Target, the DUF2284 domain-containing protein from Eubacterium callanderi: MKNRIDELIKKYQFWEVVSIQPSQIQIKKEIRKLCEKNDCGQYGKNYMCPPAVGSLEDYEKRVNTYKKGLLLSQVFKIESRMDYRRMKEVLEEFGQNMKEFHLEIKQSGIDGDVYSAGHCTLCKKCAILSEQPCRFPEFAMPSLEAAGIDVVKLSSDSGLMYNNGADSFTMIGLLLYND

Starting nanobody, numbered sequentially along its chain: QVQLQESGGGLVQAGGSLRLSCAASERIFDFFGMGWFRQGPGKEREFAAAIEVIGGSTYYADSVKGRFTISRDNDKNTVYLQMNSLKPDDTAVYYCAASLRYRRGGYYEESLYDYWGQGTQVTVSS

Predicted starting complex, target first:
């Protein structure tokens, strides 16, 4: 199991991976409220976003079912954070990478959850917009913010490097799992 | 609580060999990497060698390439540094280190390593 995860870490070219204890993850209302400010435009438009994403109490319970955690980063080259087209590409590329990583974790029989940056992107338009059930409930991934997880604090506490240079942007995901 | 214990240091003549051992109190496959650093008299501590716990890839400082070999025995929770063709400049305290983190291309950096041993003295006489 650890061997398979290490293979996937190399396959997806994660820049840094840090072991954390899931029991140290704090689920915070103020982090969920950042998601509810709707800066990404997905509030109420996606099953993995508030309000449909579920309660913070449920996520606290889910996190506490796992004994092992990994913070995983990818570093993307950028010329400027003001290049919004490039920043959108980075978010989309990271999201696709984390989706594929999540699928491979599940296909390997690993008992685990994957959390990503940004909203669920399994569908071009979420089924919630047409009042239909989620098309892929077993593969939908909430963001760290929607789950109430302060990824900046978690990175700082674990020593994961958030700033990897002025010409780069760091994206961070989380794997929680049992052996 | 991870504890690392080095052994195998000592006095050796130039051209000789020593093998250092580092025994870990925890299973070593719970780490991403283990390595050896060394600090000579009046010098900064420097990278010598590292091994990825899974996959077994090895890394060496230029100053020791071809002379030092790092290896592991997962069953014994032990990492080894075989040091051959020793030179007086190899005189140093050698520290074992272990990491709960993986960073691409970062094995030479001390900041990668979370746990450190007490060190073992290696003295190479001319």
């Amino acid at each position: 199991m650890k061997n398979r995860i290490d293979e996937l870490i190399k396959k997806y070219q994660f820049w840094e991976v840090v072991s954390i204890q899931p029991s140290q993850i704090q689920i915070k209302k103020e982090i969920r409220k950042l998601c509810e400010k709707n800066d990404c435009g997905q509030y109420g438009k996606n099953y993995m976003c508030p309000p449909a994403v579920g309660s913070l109490e449920d996520y606290e319970k889910r996190v506490n079912t796992y004994k092992k955690g990994l913070l995983l980063s990818q570093v993307f080259k950028i010329e400027s954070r003001m290049d919004y087209r490039r920043m959108k590409e980075v978010l989309e590329e990271f999201g696709q990478n984390m989706k594929e990583f999540h699928l491979e974790i599940k296909q390997s029989g690993i008992d685990g959850d994957v959390y990503s940056a940004g909203h669920c992107t399994l569908c071009k338009k979420c089924a919630i917009l047409s009042e239909q059930p989620c098309r892929f409930p077993e593969f939908a991934m909430p963001s760290l913010e929607a789950a109430g997880i302060d990824v900046v604090k978690l990175s700082s506490d674990s020593g994961l490097m958030y700033n990897n240079g002025a010409d780069s942007f760091t994206m961070i995901g989380l794997l929680l799992y049992n052996d | 609580q991870v504890q690392l214990q080095e052994s195998g240091g000592g006095l050796v003549q130039a051209g000789g060999s020593l093998r250092l051992s580092c025994a870990a109190s925890e299973r070593i496959f719970d780490f991403f990497g283990m390595g050896w650093f060394r600090q000579g008299p009046g010098k900064e501590r420097e990278f010598a060698a590292a091994i990825e716990v899974i996959g077994g890839s090895t890394y060496y400082a230029d100053s020791v390439k071809g002379r030092f070999t790092i290896s592991r025995d997962n069953d014994k929770n032990t990492v080894y540094l075989q040091m051959n063709s020793l030179k007086p400049d190899d005189t140093a305290v050698y520290y074992c280190a272990a990491s709960l983190r993986y960073r691409r291309g970062g094995y030479y950096e001390e900041s990668l390593y979370d746990y450190w041993g007490q060190g073992t003295q290696v003295t190479v006489s001319s």

All structures and binding outcomes here were computed, and none was measured.

## Design 1: F32L+I54T+R104Y

The starting nanobody was the first reference. Its Phe32 (CDR1) lay against target Lys2, Ile9 and Leu70, Ile54 (CDR2) against Asn3 and Asp6, and Arg104 (CDR3) against Gln13 and Trp15, with hydrogen bonds to their backbones. Against the reference, F32L+I54T+R104Y was predicted to leave a poorer binder. No reliable pose emerged to explain the loss, and the changes were dropped.

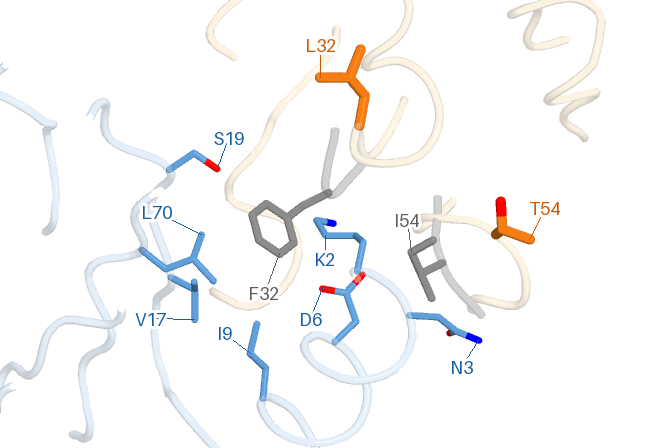
F32L and I54T overlaid on the reference pose near target Lys2, Asp6 and Ile9, with old side chains gray, new ones orange and target residues blue. The close-ups each come from a single predicted structure, whose polar contacts are dashed; a bond that most other predictions lack is treated as absent in the text.

## Design 2: F32Y+Y102R+R104K

Alongside Phe32 and Arg104, this design changed Tyr102 in CDR3, which touched target Ile9 and Val17 and paired backbones with Val17. With F32Y+Y102R+R104K included, the nanobody was expected to fall far short of the reference. It could not be placed with confidence. A charge beside those hydrophobic residues may have been costly, but Y102R was not tested alone.

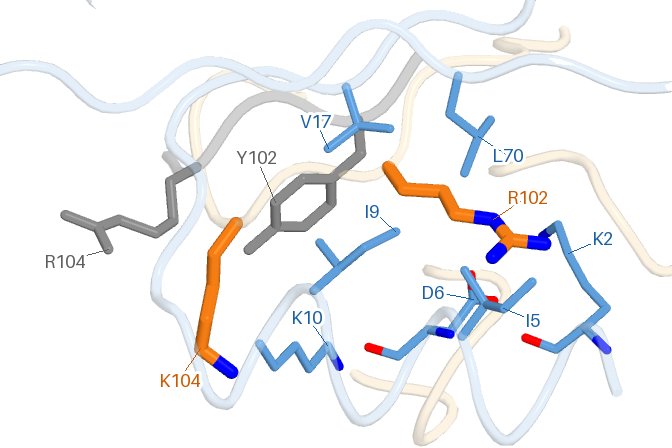
Y102R and R104K overlaid on the reference pose near target Asp6, Ile9, Lys10 and Val17.

## Design 3: F32L+R101H+Y102R

Phe32 and Tyr102 changed together with CDR3's Arg101, which formed a salt bridge with target Glu16, rested on Val18 and hydrogen-bonded to the backbones of Ser158 and Gly159. For F32L+R101H+Y102R, the predicted binding verdict was strongly unfavorable. The pose was again uncertain. Removing both aromatic rings near target Ile9 was a plausible cause, though inseparable from the loss of Arg101.

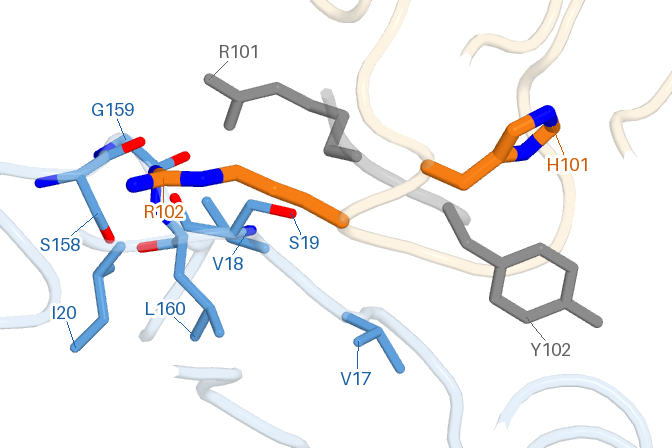
Y102R and R101H overlaid on the reference pose near target Val17, Val18, Ser158 and Gly159.

## Design 4: G33A+V53W+L100Y

Gly33 (CDR1) and Val53 (CDR2) had no consistent target contact, while Leu100 (CDR3) hydrogen-bonded through its backbone to target Ser19. G33A+V53W+L100Y was predicted to make a better binder, and this became the reference.

Ala33 stayed out of contact, Trp53 grazed target Lys2 and Asp6, and Tyr100 kept the backbone pairing with Ser19. Nearby, binder Phe29 settled against Lys2 and Asn3, Ile54 exchanged Asn3 for Ile9, Phe32 left Ile9, and Glu52 lost its salt bridge to Lys10. The gain may have come from this adjusted fit along the target helix, but no single change could be credited.

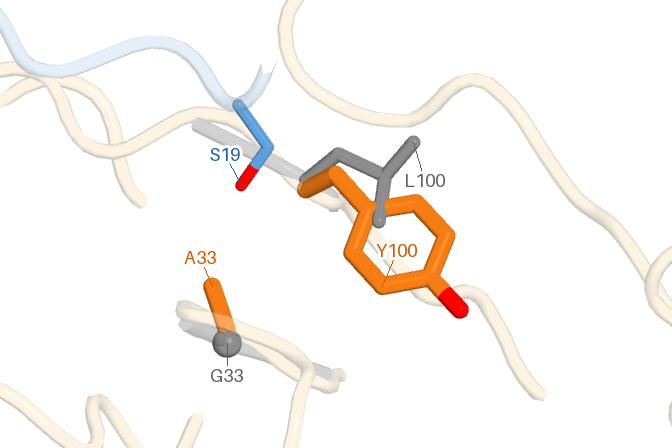
L100Y and G33A, shown with target Ser19.

## Design 5: G56D

Gly56 in CDR2 had no lasting contact with the target. As long as it carried G56D, the nanobody was expected to underperform the reference by a wide margin. Asp56 found no partner either, yet binder Phe29 lost its packing against target Lys2 and Asn3, and Phe31 its backbone hydrogen bond to Lys2. Glycine may have allowed a loop shape that aspartate disfavored.

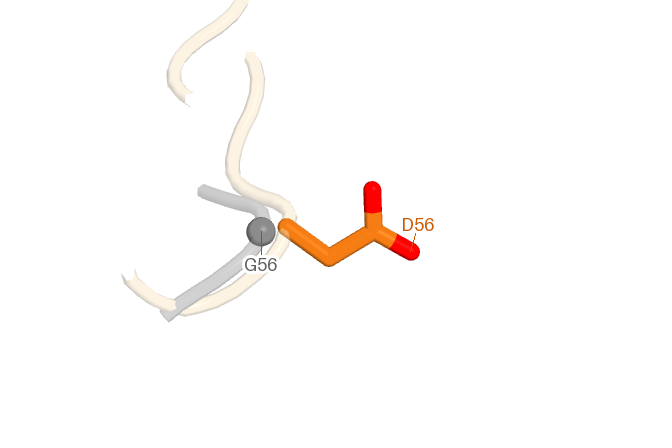
G56D, with no target residue near enough to be drawn.

## Design 6: F29Y+F32L+Y102F

Phe29 in CDR1 lay against target Lys2 and Asn3, its backbone bonded to Lys2. Phe32 touched Lys2, Val17 and Leu70, and Tyr102 packed and paired with Val17. The computed verdict on F29Y+F32L+Y102F was much weaker binding. No dependable pose was found. F32L had now appeared in three losing designs, which cast suspicion on it without isolating it.

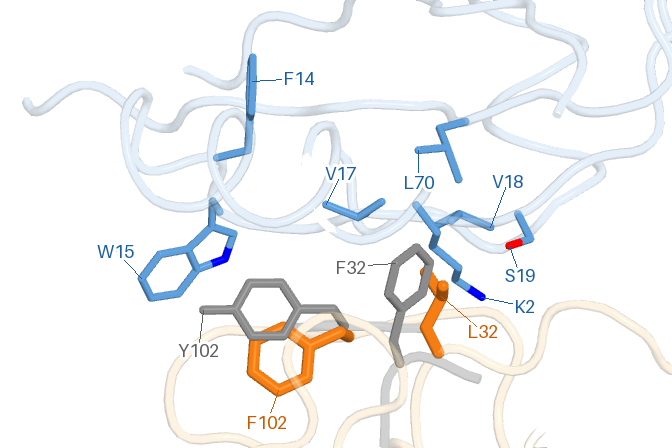
F32L and Y102F among target Lys2, Trp15, Val17 and Leu70.

## Design 7: I54M+Y100V+R101L

Binder Ile54 sat against Asp6, Ile9 and Lys10 on the target helix. Tyr100 paired backbones with Ser19, and Arg101 touched Val18 and bonded to the Ser158 backbone. Against the reference, I54M+Y100V+R101L was predicted to weaken binding.

The pose shifted: Met54 met target Lys2 and Asp6, Val100 only brushed Val18, and Leu101 lay against Glu16. CDR1 also lost contacts with Lys2 and Asn3. Losing the Ser19 pairing probably contributed, although the change responsible was unclear.

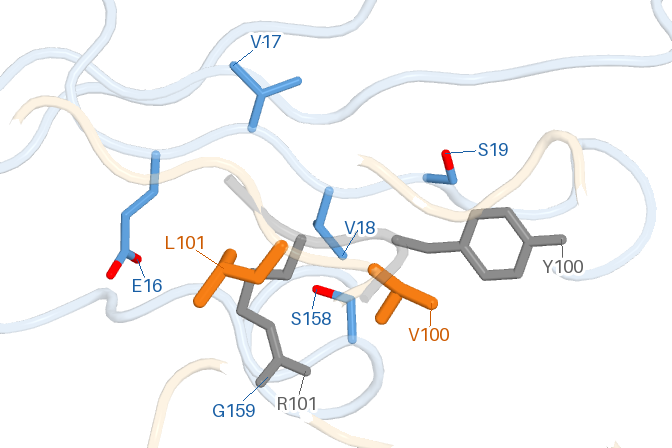
R101L and Y100V beside target Glu16, Val18, Ser19 and Ser158.

## Design 8: F29Q

Binder Phe29 rested on target Lys2 and Asn3 and hydrogen-bonded to Lys2 through its backbone. With F29Q in place, the nanobody was expected to outbind the reference, and the change was carried forward. Gln29 kept the backbone bond but gave up the packing, while binder Phe32 regained target Ile9. A flexible polar side chain perhaps suited these polar neighbors and let Phe32 seat better.

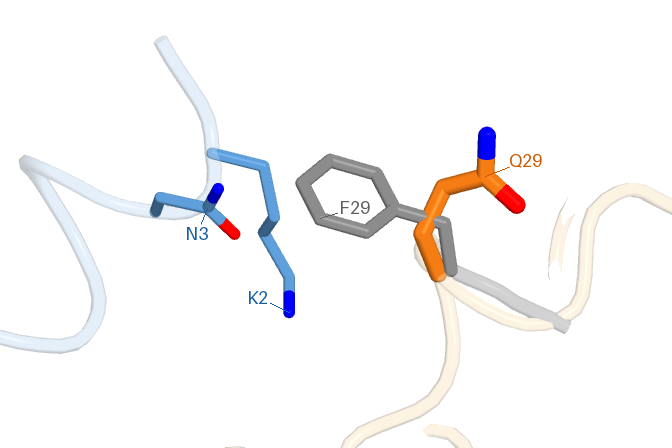
F29Q next to target Lys2 and Asn3.

## Design 9: I54V

In CDR2, Ile54 contacted target Asp6, Ile9 and Lys10. For I54V, the binding prediction was favorable, and this design became the reference. Val54 held on to Ile9 and Lys10 but no longer reached Asp6. Being one carbon smaller, it may have preserved the useful hydrophobic contact without crowding the aspartate.

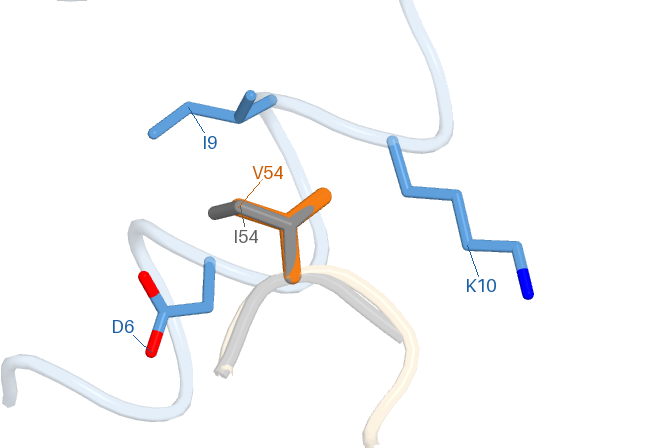
I54V beside target Asp6, Ile9 and Lys10.

## Design 10: W53D

Trp53 in CDR2 made only glancing contact with target Lys2 and Asp6. Relative to the reference, W53D was predicted to leave a far poorer binder. Asp53 formed a salt bridge with Lys2 but sat near the negative Asp6, and the backbones of binder Gln29 and Phe31 lost their hydrogen bonds to Lys2. Repulsion and the loosened CDR1 likely outweighed the new ion pair.

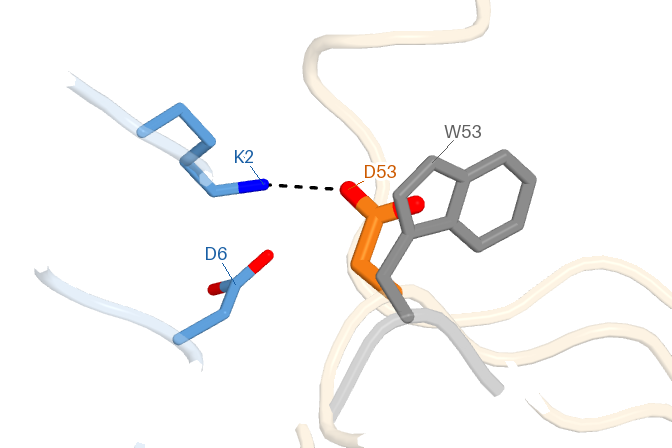
W53D with target Lys2 and Asp6.

## Design 11: D30E+F32Y+R104N

Asp30 in CDR1 skimmed target Lys2 and Lys68, Phe32 nestled among Lys2, Ile9, Val17 and Leu70, and Arg104 engaged Gln13 and Trp15. Carrying D30E+F32Y+R104N, the nanobody was expected to bind far less well than the reference.

Glu30 gained a salt bridge to Lys68, Tyr32 kept the same neighbors, and Asn104 retained Trp15 but lost Gln13. Binder Val54 also met Asp6. A hydroxyl in a largely hydrophobic site, or the shorter side chain at 104, could have caused the loss.

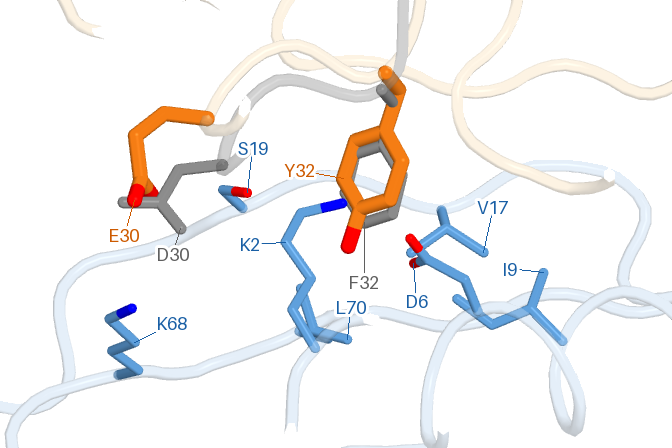
F32Y and D30E near target Lys2, Ile9, Val17, Lys68 and Leu70.

## Design 12: R101S

By this stage, binder Arg101 simply leaned on target Val18. The modelled binding verdict on R101S was neutral, and the reference kept arginine. Ser101 made only faint contact with Val17 and Val18, suggesting that the long, charged side chain had added little in this pose.

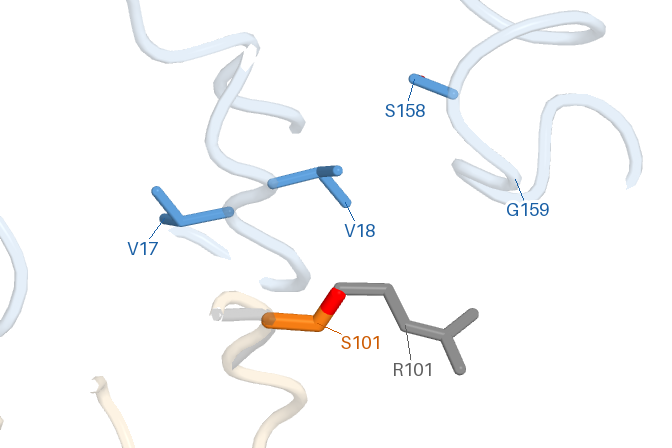
R101S near target Val17, Val18, Ser158 and Gly159.

## Design 13: Y100Q+Y102S+R103K

Along CDR3, Tyr100 touched and hydrogen-bonded to target Ser19, Tyr102 covered Ile9 and Val17, and Arg103 lay against Met161 and Glu16, forming a salt bridge with the latter. Against the reference, Y100Q+Y102S+R103K was predicted to weaken binding greatly. No trustworthy pose resulted. Removing the ring at 102 was a likely contributor, but the other changes could not be cleared.

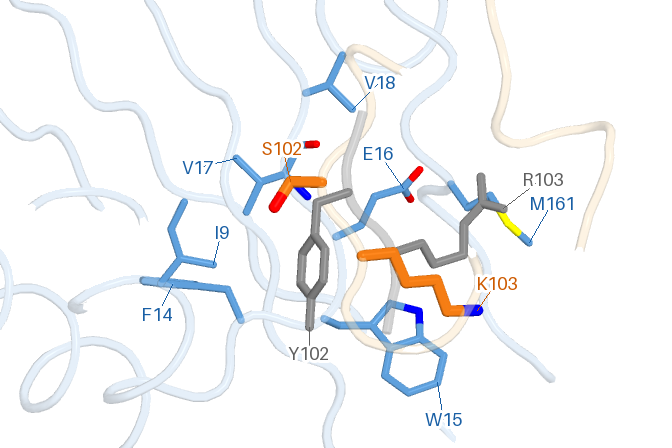
Y102S and R103K overlaid on the reference pose near target Ile9, Glu16, Val17 and Met161.

## Design 14: Y102L

Here binder Tyr102, which lay across target Ile9 and Val17, changed alone. With Y102L included, the nanobody was expected to trail far behind the reference. Leu102 kept the backbone pairing with Val17 but lost the packing, and binder Phe31 and Phe32 lost their contacts with Lys2. New contacts from Val54 to target Asp6 and Arg101 to the Gly159 backbone did not compensate. The site apparently needed tyrosine's reach or flat ring, beyond mere hydrophobicity.

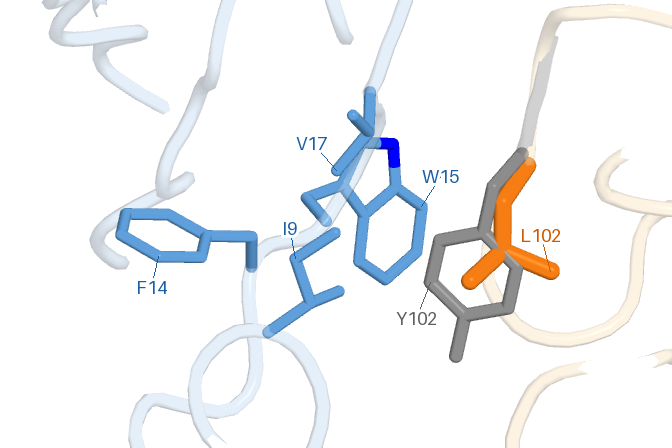
Y102L among target Ile9, Phe14, Trp15 and Val17.

## Design 15: R104K

Binder Arg104 rested against target Gln13 and Trp15, hydrogen-bonding to both backbones. For R104K, predicted binding was about the same, so the reference stood. Lys104 lost Gln13 but kept the packing and backbone pairing with Trp15, implying that the Gln13 contacts were dispensable when a long, positive side chain remained.

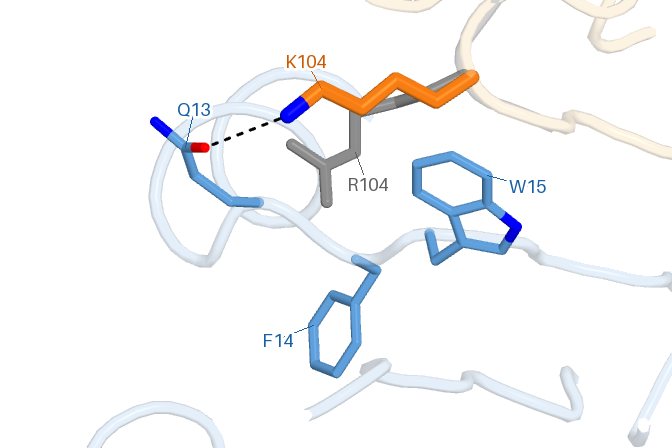
R104K beside target Gln13, Phe14 and Trp15.

## What the predictions favored

Design 9 was the best overall, carrying F29Q+G33A+V53W+I54V+L100Y. It had a confidently modelled interface and was predicted to bind far better than the starting nanobody.

Final sequence: QVQLQESGGGLVQAGGSLRLSCAASERIQDFFAMGWFRQGPGKEREFAAAIEWVGGSTYYADSVKGRFTISRDNDKNTVYLQMNSLKPDDTAVYYCAASYRYRRGGYYEESLYDYWGQGTQVTVSS

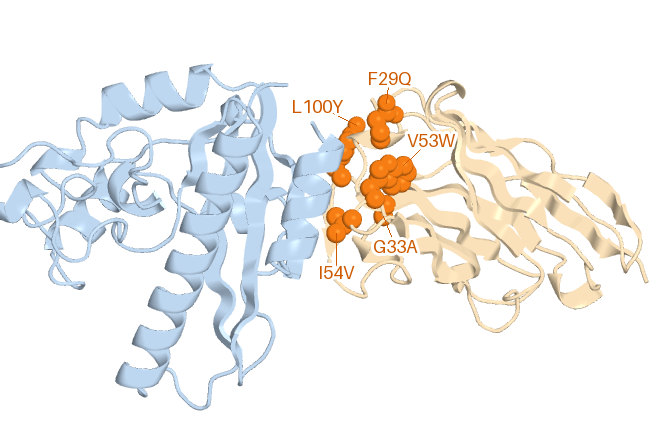
The whole final complex, with the target pale blue, the binder pale orange and side chains that differ from the start as orange spheres.

The predictions favored a CDR3 whose backbone at 100, 102 and 104 paired with the target strand at Ser19, Val17 and Trp15, with binder Phe32 and Tyr102 covering the hydrophobic patch around Ile9 and Val17. Every design replacing either aromatic residue fared worse, although only Y102L was isolated. Arg103 complemented target Glu16 but was never varied alone. Position 101 tolerated serine, and 104 accepted arginine or lysine.

Along the target helix, the preferred binder had a compact valine at 54 against Ile9 and Lys10, a polar glutamine at 29, and CDR1 backbone hydrogen bonds to Lys2. Ala33, Trp53 and Tyr100 were supported as a group. The predictions argued against aspartate at 53 or 56, against non-aromatic residues at 102, and against gaining a salt bridge at the expense of the backbone bonds to target Lys2.